Q: Which surface of the target does the binder cover? The target is the response regulator receiver domain-containing protein from Rhodoferax, and the binder is a minibinder of 64 residues.
Target sequence: MKANSFKSDLIDILVVDDVPDAAESLAMLLEIDGYSVRMAFSAQDALDAIETSTPLCVLLDIAMPGMDGLDLARHLRAKFGDDVILVAVTGSSTLDPRVNAAFALVDHHFVKPVLASDIQKLFPPQRT
Starting binder sequence: MSIDEFIEKLSEEKIKRESPLLLYLAVNIKANLEHADLSEEQARRRREFLDEVEKEYERIKAQQ

Co-folded model of the target and the binder:
């Protein structure tokens, strides 16, 4: 009855931001566009969420205090390679060199606030 | 009331302290309505959601 062939085409996104209200606001707006969204408020929360279920995409605030966002990006790239779309989300297009190092690990970067057009670019038609 | 005027109201200390989420939502909605290539449905959903944000603001304001 609860078949895994259940028709669900929702794209699964994990939002990682240590400011809970910022994460929640982005998650809510993604949900109104039809995405399935989970939130994590730290690198460890993100790892726990991914262990439960691997998302298609992780939107990661690299500028989190303690710079654990860079370590998370390294970990995810090492463990999942290109199977997870990694996106850096920043308050500006250029930050300190450690944030710039994260740009070498991620597939895309967006400047806050994230736009619907930014998200649409991540998921081109691939089942044609 | 314009969305810029609403954002100013959401930025007031008492409101921001009680629900900073509303400010984040309004700022993101404004940016999308102004800069994203939204479909008519996406724009409508965002305007409807902004109405919900305004309703919540009024609830918080009435409690003060």
């Amino acid at each position: 009855m609860k078949a895994n062939s259940f028709k669900s085409d929702l794209i699964d996104i994990l939002v990682v931001d240590d400011v809970p209200d910022a994460a929640e606001s982005l998650a809510m707006l993604l949900e109104i566009d039809g995405y399935s969204v989970r939130m994590a408020f730290s690198a460890q929360d993100a790892l726990d969420a991914i262990e439960t279920s691997t998302p298609l995409c992780v939107l990661l605030d690299i500028a989190m205090p303690g710079m654990d966002g860079l370590d998370l990006a390294r970990h995810l790239r090492a463990k999942f390679g290109d199977d997870v779309i990694l996106v850096a989300v920043t308050g500006s297009s250029t930050l300190d060199p450690r944030v710039n190092a994260a740009f070498a690990l991620v597939d895309h970067h967006f400047v806050k606030p994230v736009l619907a057009s930014d998200i649409q670019k991540l998921f081109p038609p691939q089942r044609t | 009331m314009s969305i810029d005027e609403f954002i100013e109201k959401l930025s007031e200390e008492k409101i921001k302290r009680e629900s900073p989420l509303l400010l984040y939502l309004a700022v993101n909605i404004k940016a999308n309505l102004e800069h994203a290539d939204l479909s008519e449905e996406q724009a409508r959903r965002r305007r409807e959601f902004l109405d919900e944000v305004e309703k919540e603001y009024e609830r918080i304001k009435a409690q003060q």

A: It covers one face of a target helix running from Asp21 to Asp33, plus the nearby loop at Pro113, Val114 and Leu115 and the start of the helix after it. Nonpolar Met28, Leu29 and Ile32 lie along the first helix, with acidic Asp21, Glu24 and Asp33 among them. The binder's third helix supplies most contacts: Leu21, Tyr24, Leu25 and Ile29 lie against the target helix, while Asn32 hydrogen-bonds to the target's backbone at Val114 and Ala116. Its fourth helix adds Arg45, Arg46 and Phe49 near Ile32 and Asp33. No bench experiment stands behind any of this: the structures are predicted, and each effect is judged by the prediction model's own interface score. The starting design is the first reference.

Q: What happens with glutamate in place of Tyr24 and threonine in place of Asn28, both on the third helix?

A: The variant is far inferior by the score, so the reference stays. Tyr24 touches the target's Val19, Asp21 and Ala22, and Asn28 touches Leu29 and Pro113. The model no longer places the variant reliably, so its new contacts can't be read. Glutamate's negative charge near the target's Asp21 may contribute, though the pair of substitutions can't be separated.

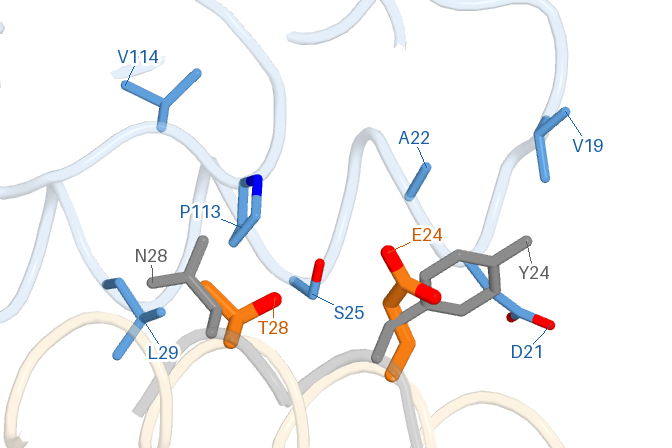
Glutamate in place of Tyr24 and threonine in place of Asn28, with the old side chains gray, the new ones orange and target residues including Val19, Asp21, Leu29 and Pro113 blue. The close-ups each come from a single predicted structure, whose polar contacts are dashed; the text follows the consensus of the predictions, so the two can differ.

Q: And tyrosine in place of both Leu25 and Asn32, on the same helix?

A: By the score, this is inferior by a wide margin, and the reference is unchanged. Leu25 sits against the target's Ser25, Met28 and Leu29; Asn32 bonds to the backbone of Val114 and Ala116 and touches Leu115. The variant has no dependable modelled interface to compare. Tyrosine is much larger than either residue it replaces, so crowding is a possible cause.

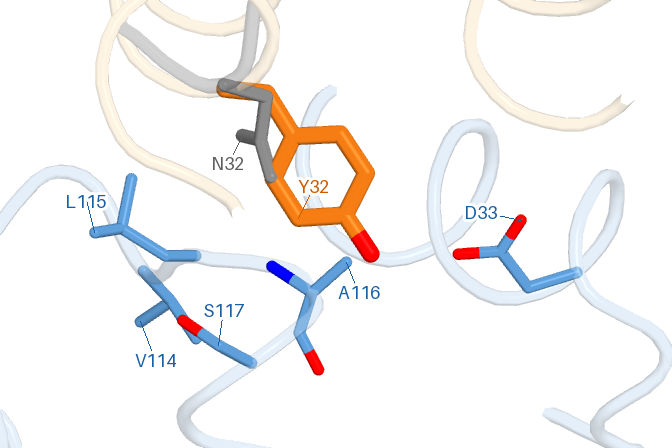
Tyrosine in place of Asn32, laid onto the earlier design's pose, with the target's Asp33, Val114, Leu115, Ala116 and Ser117.

Q: What about proline in place of Tyr24 and threonine in place of Val27?

A: Far inferior by the score; the reference holds. Tyr24 covers the target's Val19, Asp21 and Ala22, whereas Val27 has only a marginal contact with Pro113. Neither new residue has a trustworthy predicted position at the interface. Proline tends to disrupt helices, which may be what hurts here, in the middle of the binder's main contact helix.

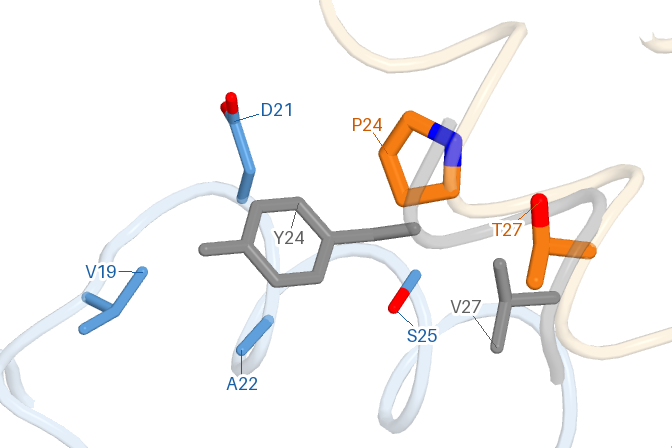
Proline in place of Tyr24 and threonine in place of Val27, with the target's Val19, Asp21, Ala22 and Ser25.

Q: How does histidine fare in place of both Leu21 and Ala31?

A: The score puts it far below the reference, which is kept. This time the contacts can be read. Leu21 touches the target's Asp21, Glu24, Ser25 and Met28; His21 keeps only Asp21, plus a hydrogen bond from its own backbone to Ser25. His31 keeps Ala31's contact with Pro113 and adds Leu115, which the binder's Ala36 also gains. Elsewhere, Tyr24 loses Val19 and Arg45 loses Ile32. Histidine is more polar than leucine, so it may be a poorer partner for Met28.

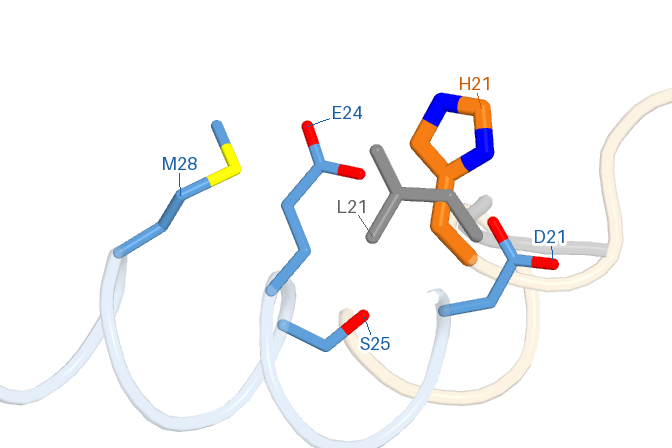
Histidine in place of Leu21, with the target's Asp21, Glu24, Ser25 and Met28.

Q: Next, alanine in place of Val27 and tryptophan in place of Ile29?

A: This variant is far inferior by the score and isn't carried forward. Ile29 rests on the target's Leu29, and Val27 lies at the edge, near Pro113. The prediction gives no reliable placement for the replacements. Tryptophan is far bulkier than isoleucine and may not fit against Leu29.

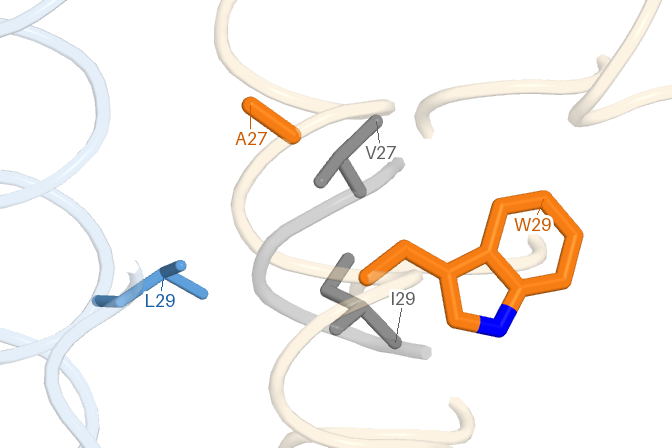
Tryptophan in place of Ile29 and alanine in place of Val27, laid onto the earlier design's pose, with the target's Leu29.

Q: Aspartate in place of Asn28, with arginine in place of His35?

A: Again far inferior by the score, leaving the reference as it was. Asn28 touches the target's Leu29 and Pro113, while His35 only grazes Leu115. The variant's interface is too uncertain to describe. Aspartate puts a negative charge beside two nonpolar residues, a plausible cost, but arginine's share is unknown.

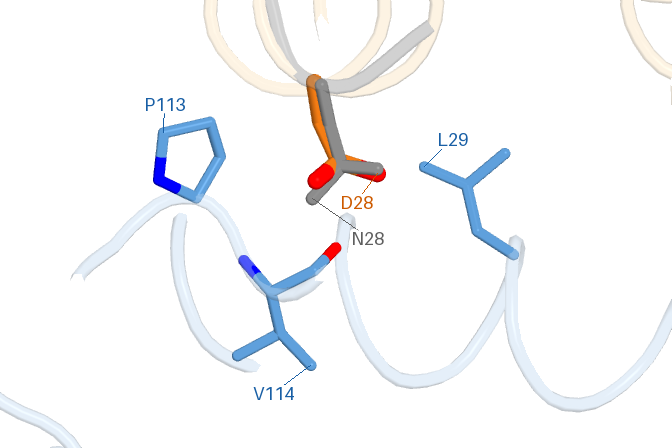
Aspartate in place of Asn28, laid onto the earlier design's pose, with the target's Leu29, Pro113 and Val114.

Q: Tryptophan in place of Asn28, then, together with asparagine in place of Arg46 on the fourth helix?

A: Inferior by the score, and by a large margin; the reference remains. Asn28 contacts the target's Leu29 and Pro113. Arg46 lies against Ile32 and forms a salt bridge with Asp33. With the complex not confidently modelled, what replaces those contacts is unclear. Tryptophan's size at position 28 may be one problem.

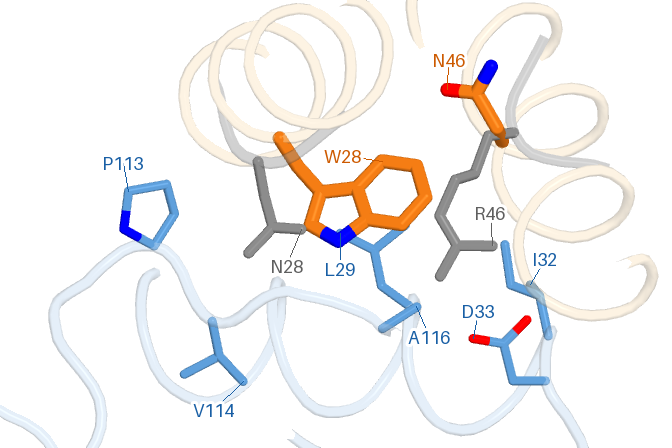
Tryptophan in place of Asn28 and asparagine in place of Arg46, laid onto the earlier design's pose, with target residues including Leu29, Ile32, Asp33 and Pro113.

Q: What does glutamate in place of Leu25 do, combined with valine in place of Phe49?

A: It makes a far inferior variant by the score, and the reference carries on. Leu25 touches the target's Ser25, Met28 and Leu29, and Phe49 reaches the same Met28 and Leu29 from the fourth helix. No firm contacts can be assigned to the new pair. A charged glutamate is probably a poor match for nonpolar Met28 and Leu29.

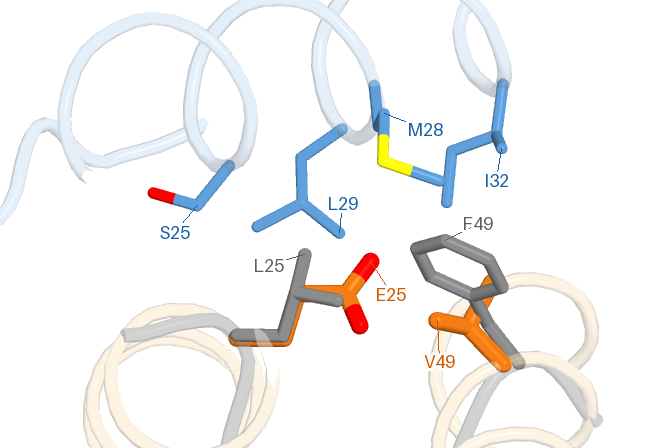
Glutamate in place of Leu25 and valine in place of Phe49, laid onto the earlier design's pose, with the target's Ser25, Met28, Leu29 and Ile32.

Q: Asparagine in place of Ile29 and leucine in place of Gln42?

A: Far inferior by the score, so neither substitution is kept. Ile29 rests on the target's Leu29; Gln42, on the fourth helix, makes only slight contact with Asp33, Ala116 and Gln120. The variant's pose is unreliable. Polar asparagine may suit Leu29 less well than isoleucine does.

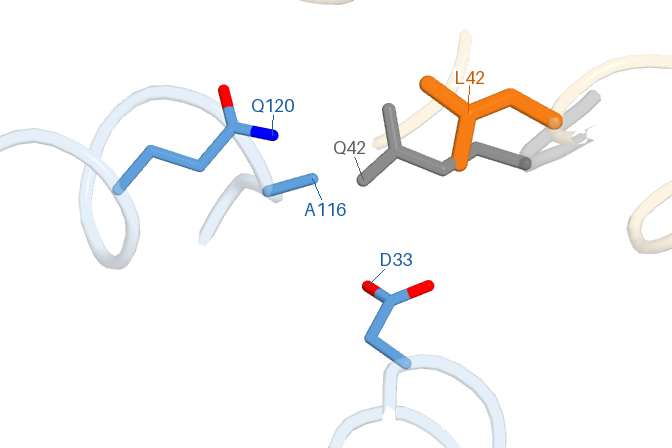
Leucine in place of Gln42, laid onto the earlier design's pose, with the target's Asp33, Ala116 and Gln120.

Q: Glutamate in place of Leu25 again, now with tyrosine in place of Ala36, in the loop after the third helix?

A: The score rates it far inferior, and the reference stands. Leu25 has the contacts already described, and Ala36 lightly brushes the target's Leu115, Ala116 and Ser117. Their replacements can't be located with confidence. Glutamate's charge beside Met28 and Leu29 again offers a reasonable explanation, while the effect of Tyr36 stays unresolved.

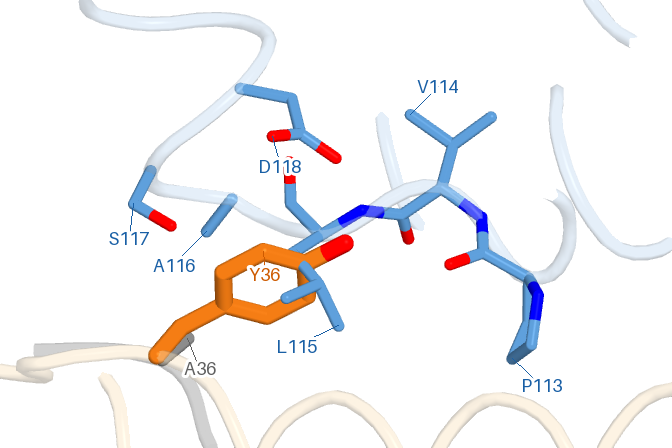
Tyrosine in place of Ala36, laid onto the earlier design's pose, with target residues including Leu115, Ala116 and Ser117.

Q: Methionine in place of Ala36, with threonine in place of the neighbouring Asp37?

A: Plainly inferior by the score, so the reference is retained. Met36 turns Ala36's light touch on the target's Leu115, Ala116 and Ser117 into firm contact. Thr37 loses Asp37's slight contact with Ser117 and Gln120. The binder's Asn28 gains a hydrogen bond to Ser25, but Asn32 loses its bond to the backbone of Val114 and its contact with Leu115. The losses at Asn32 may outweigh the gains.

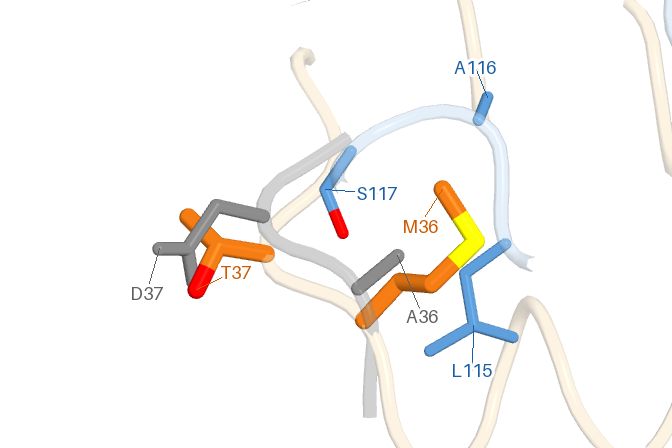
Methionine in place of Ala36 and threonine in place of Asp37, with the target's Leu115, Ala116 and Ser117.

Q: What if methionine takes the place of both Arg45 and Arg46?

A: The result is far inferior by the score, and both arginines stay in the reference. Arg45 hydrogen-bonds to the target's backbone at Ile32 and touches that residue; Arg46 touches Ile32 and pairs with Asp33. The new interface is not predicted clearly. Methionine offers Asp33 neither a charge nor a good hydrogen-bonding group, which may matter.

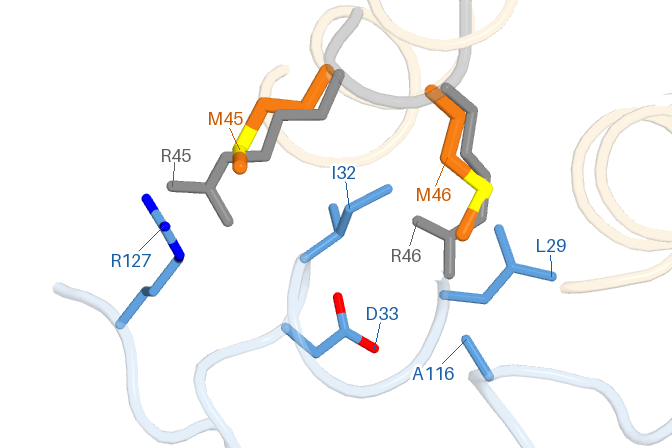
Methionine in place of Arg45 and Arg46, with target residues including Leu29, Ile32, Asp33 and Ala116.

Q: Serine in place of Ala31 and glutamate in place of Arg46?

A: Far inferior by the score; the reference does not change. Ala31 touches the target's Pro113, and Arg46 has its salt bridge with Asp33. The model can't settle where the variant sits. Glutamate and Asp33 are both negative, so repulsion is a likely contributor, with serine's part unknown.

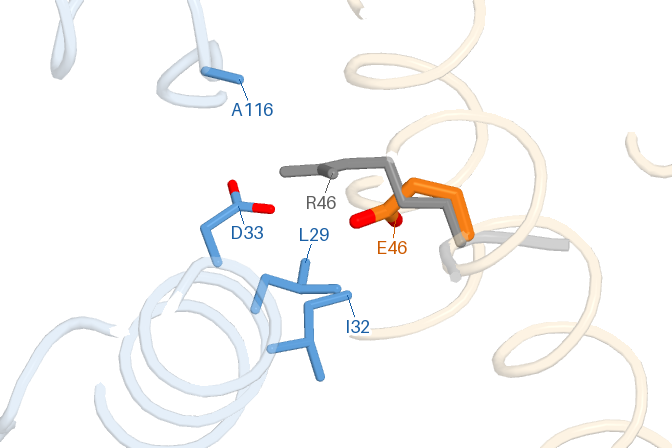
Glutamate in place of Arg46, laid onto the earlier design's pose, with the target's Leu29, Ile32, Asp33 and Ala116.

Q: Alanine in place of Leu21 and serine in place of Gln42?

A: By the score, this too is far inferior, and it is set aside. Leu21 spans the target's Asp21, Glu24, Ser25 and Met28, whereas Gln42 has only faint contacts. No dependable new ones emerge. Alanine is much smaller than leucine and probably can't cover the same patch.

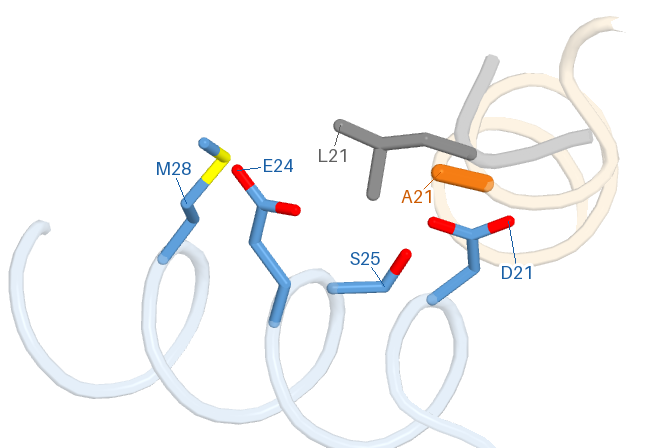
Alanine in place of Leu21, with the target's Asp21, Glu24, Ser25 and Met28.

Q: Lysine in place of Leu21 and methionine in place of Leu25?

A: The variant is inferior by the score, clearly enough that the reference is kept. Lys21 still touches the target's Asp21 and forms a salt bridge with Glu24, but it gives up Ser25 and Met28. Met25 holds Ser25 and Met28 while losing Leu29, and the binder's Tyr24 loses Val19. The new charge pair may not repay the lost nonpolar contact.

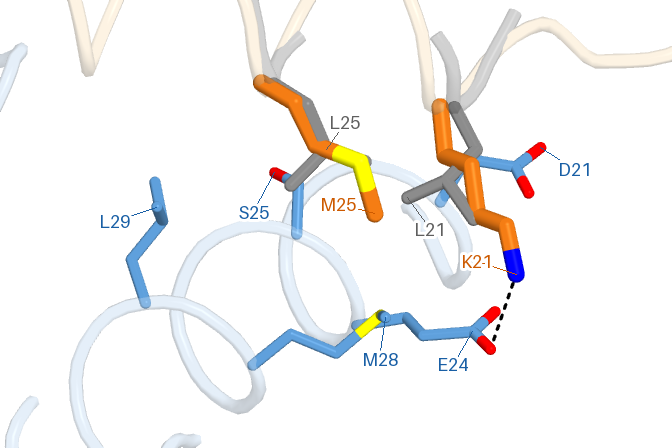
Lysine in place of Leu21 and methionine in place of Leu25, with the target's Asp21, Glu24, Ser25, Met28 and Leu29.

Q: Valine in place of Leu21 and isoleucine in place of Leu25?

A: Far inferior by the score, so both leucines remain. They cover the target from Asp21 to Leu29, and the variant has no well-defined modelled contacts to set against that. Both replacements are still nonpolar, so side-chain size or shape may matter here, but the contacts don't show how.

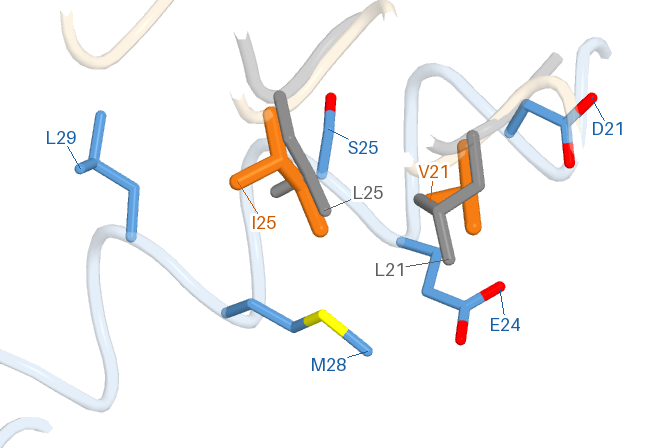
Valine in place of Leu21 and isoleucine in place of Leu25, with the target's Asp21, Glu24, Ser25, Met28 and Leu29.

Q: Tyrosine in place of Arg46 and isoleucine in place of Lys61, further along the fourth helix?

A: This variant is superior by the score and becomes the new reference. Tyr46 gives up the salt bridge but touches the target's Leu29, Ile32 and Asp33 and hydrogen-bonds to Asp33. Position 61 has no steady contact before or after. Elsewhere in the binder, Asn28 gains a hydrogen bond to Ser25, His35 gains Leu115 and Phe49 gains Ile32. Tyrosine may suit this spot because it combines an aromatic ring with a polar group, though Ile61's share isn't isolated.

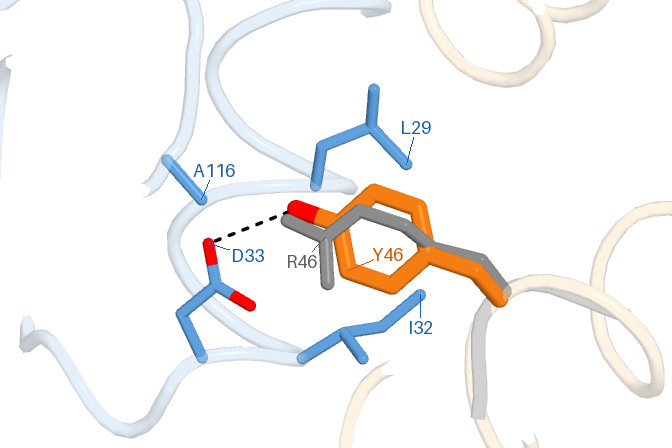
Tyrosine in place of Arg46, with the target's Leu29, Ile32, Asp33 and Ala116.

Q: Against that new reference, what do alanine in place of Pro20 and valine in place of Leu25 do?

A: They leave the variant far inferior by the score, and the reference with Tyr46 and Ile61 stays. Pro20 touches the target's Asp21, and Leu25 now touches Ser25 and Met28. The variant's own contacts are not reliably predicted. Valine is shorter than leucine and may reach Met28 less well.

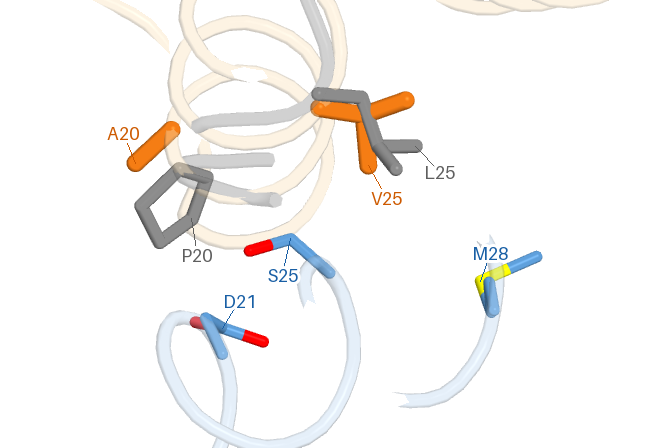
Valine in place of Leu25 and alanine in place of Pro20, laid onto the earlier design's pose, with the target's Asp21, Ser25 and Met28.

Q: Leucine in place of Phe6, on the first helix, and leucine in place of Phe49?

A: The variant is superior by the score and replaces the reference. Position 6 makes no steady contact with the target in either version. Leu49 keeps Phe49's contacts with Met28 and Ile32 but drops Leu29. The listed contacts therefore don't explain the gain, and it can't be assigned to either substitution.

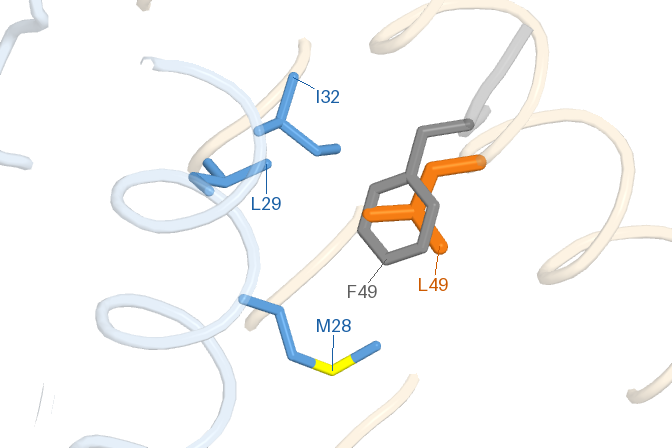
Leucine in place of Phe49, with the target's Met28, Leu29 and Ile32.

Q: Which design comes out best overall?

A: The last variant, carrying Leu6, Tyr46, Leu49 and Ile61. It is far superior to the starting design by the score, with a confidently predicted interface.
Final binder sequence: MSIDELIEKLSEEKIKRESPLLLYLAVNIKANLEHADLSEEQARRYRELLDEVEKEYERIIAQQ

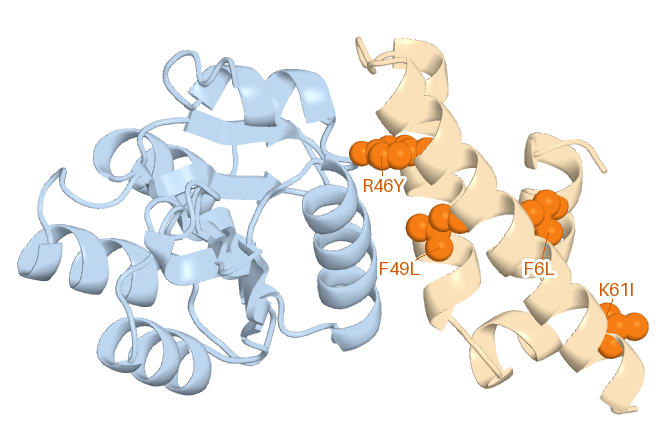
The whole final complex, with the target pale blue, the binder pale orange and the side chains that differ from the start shown as orange spheres.

Q: So what does this target want from a binder?

A: Every variant changes two residues at once, so these lessons describe what the predictions favor, not proven single effects. Along the target's helix from Asp21 to Ile32, they favor leucine at binder positions 21 and 25. Smaller, polar or charged replacements do worse at both, and so do other nonpolar ones. Tyr24 beside Val19, Asp21 and Ala22, and Ile29 against Leu29, also look worth keeping; avoid proline or glutamate at 24, and tryptophan or asparagine at 29.

Near the loop, the predictions favor asparagine at 28 and 32. Asn32 reaches the backbone of Val114 and Ala116, and Asn28 bonds to Ser25 in the final model. Small Ala31 and Ala36 also seem preferable to the larger or more polar residues tried there.

At the Ile32 and Asp33 end, position 46 wants a side chain that can both cover nonpolar surface and bond to Asp33. Tyrosine appears in a superior variant, while asparagine, methionine and glutamate appear in inferior ones. Leucine is favored at 49, for reasons the contacts leave open. Above all, avoid placing negative charge beside Asp21 or Asp33, or any charge against Met28 and Leu29.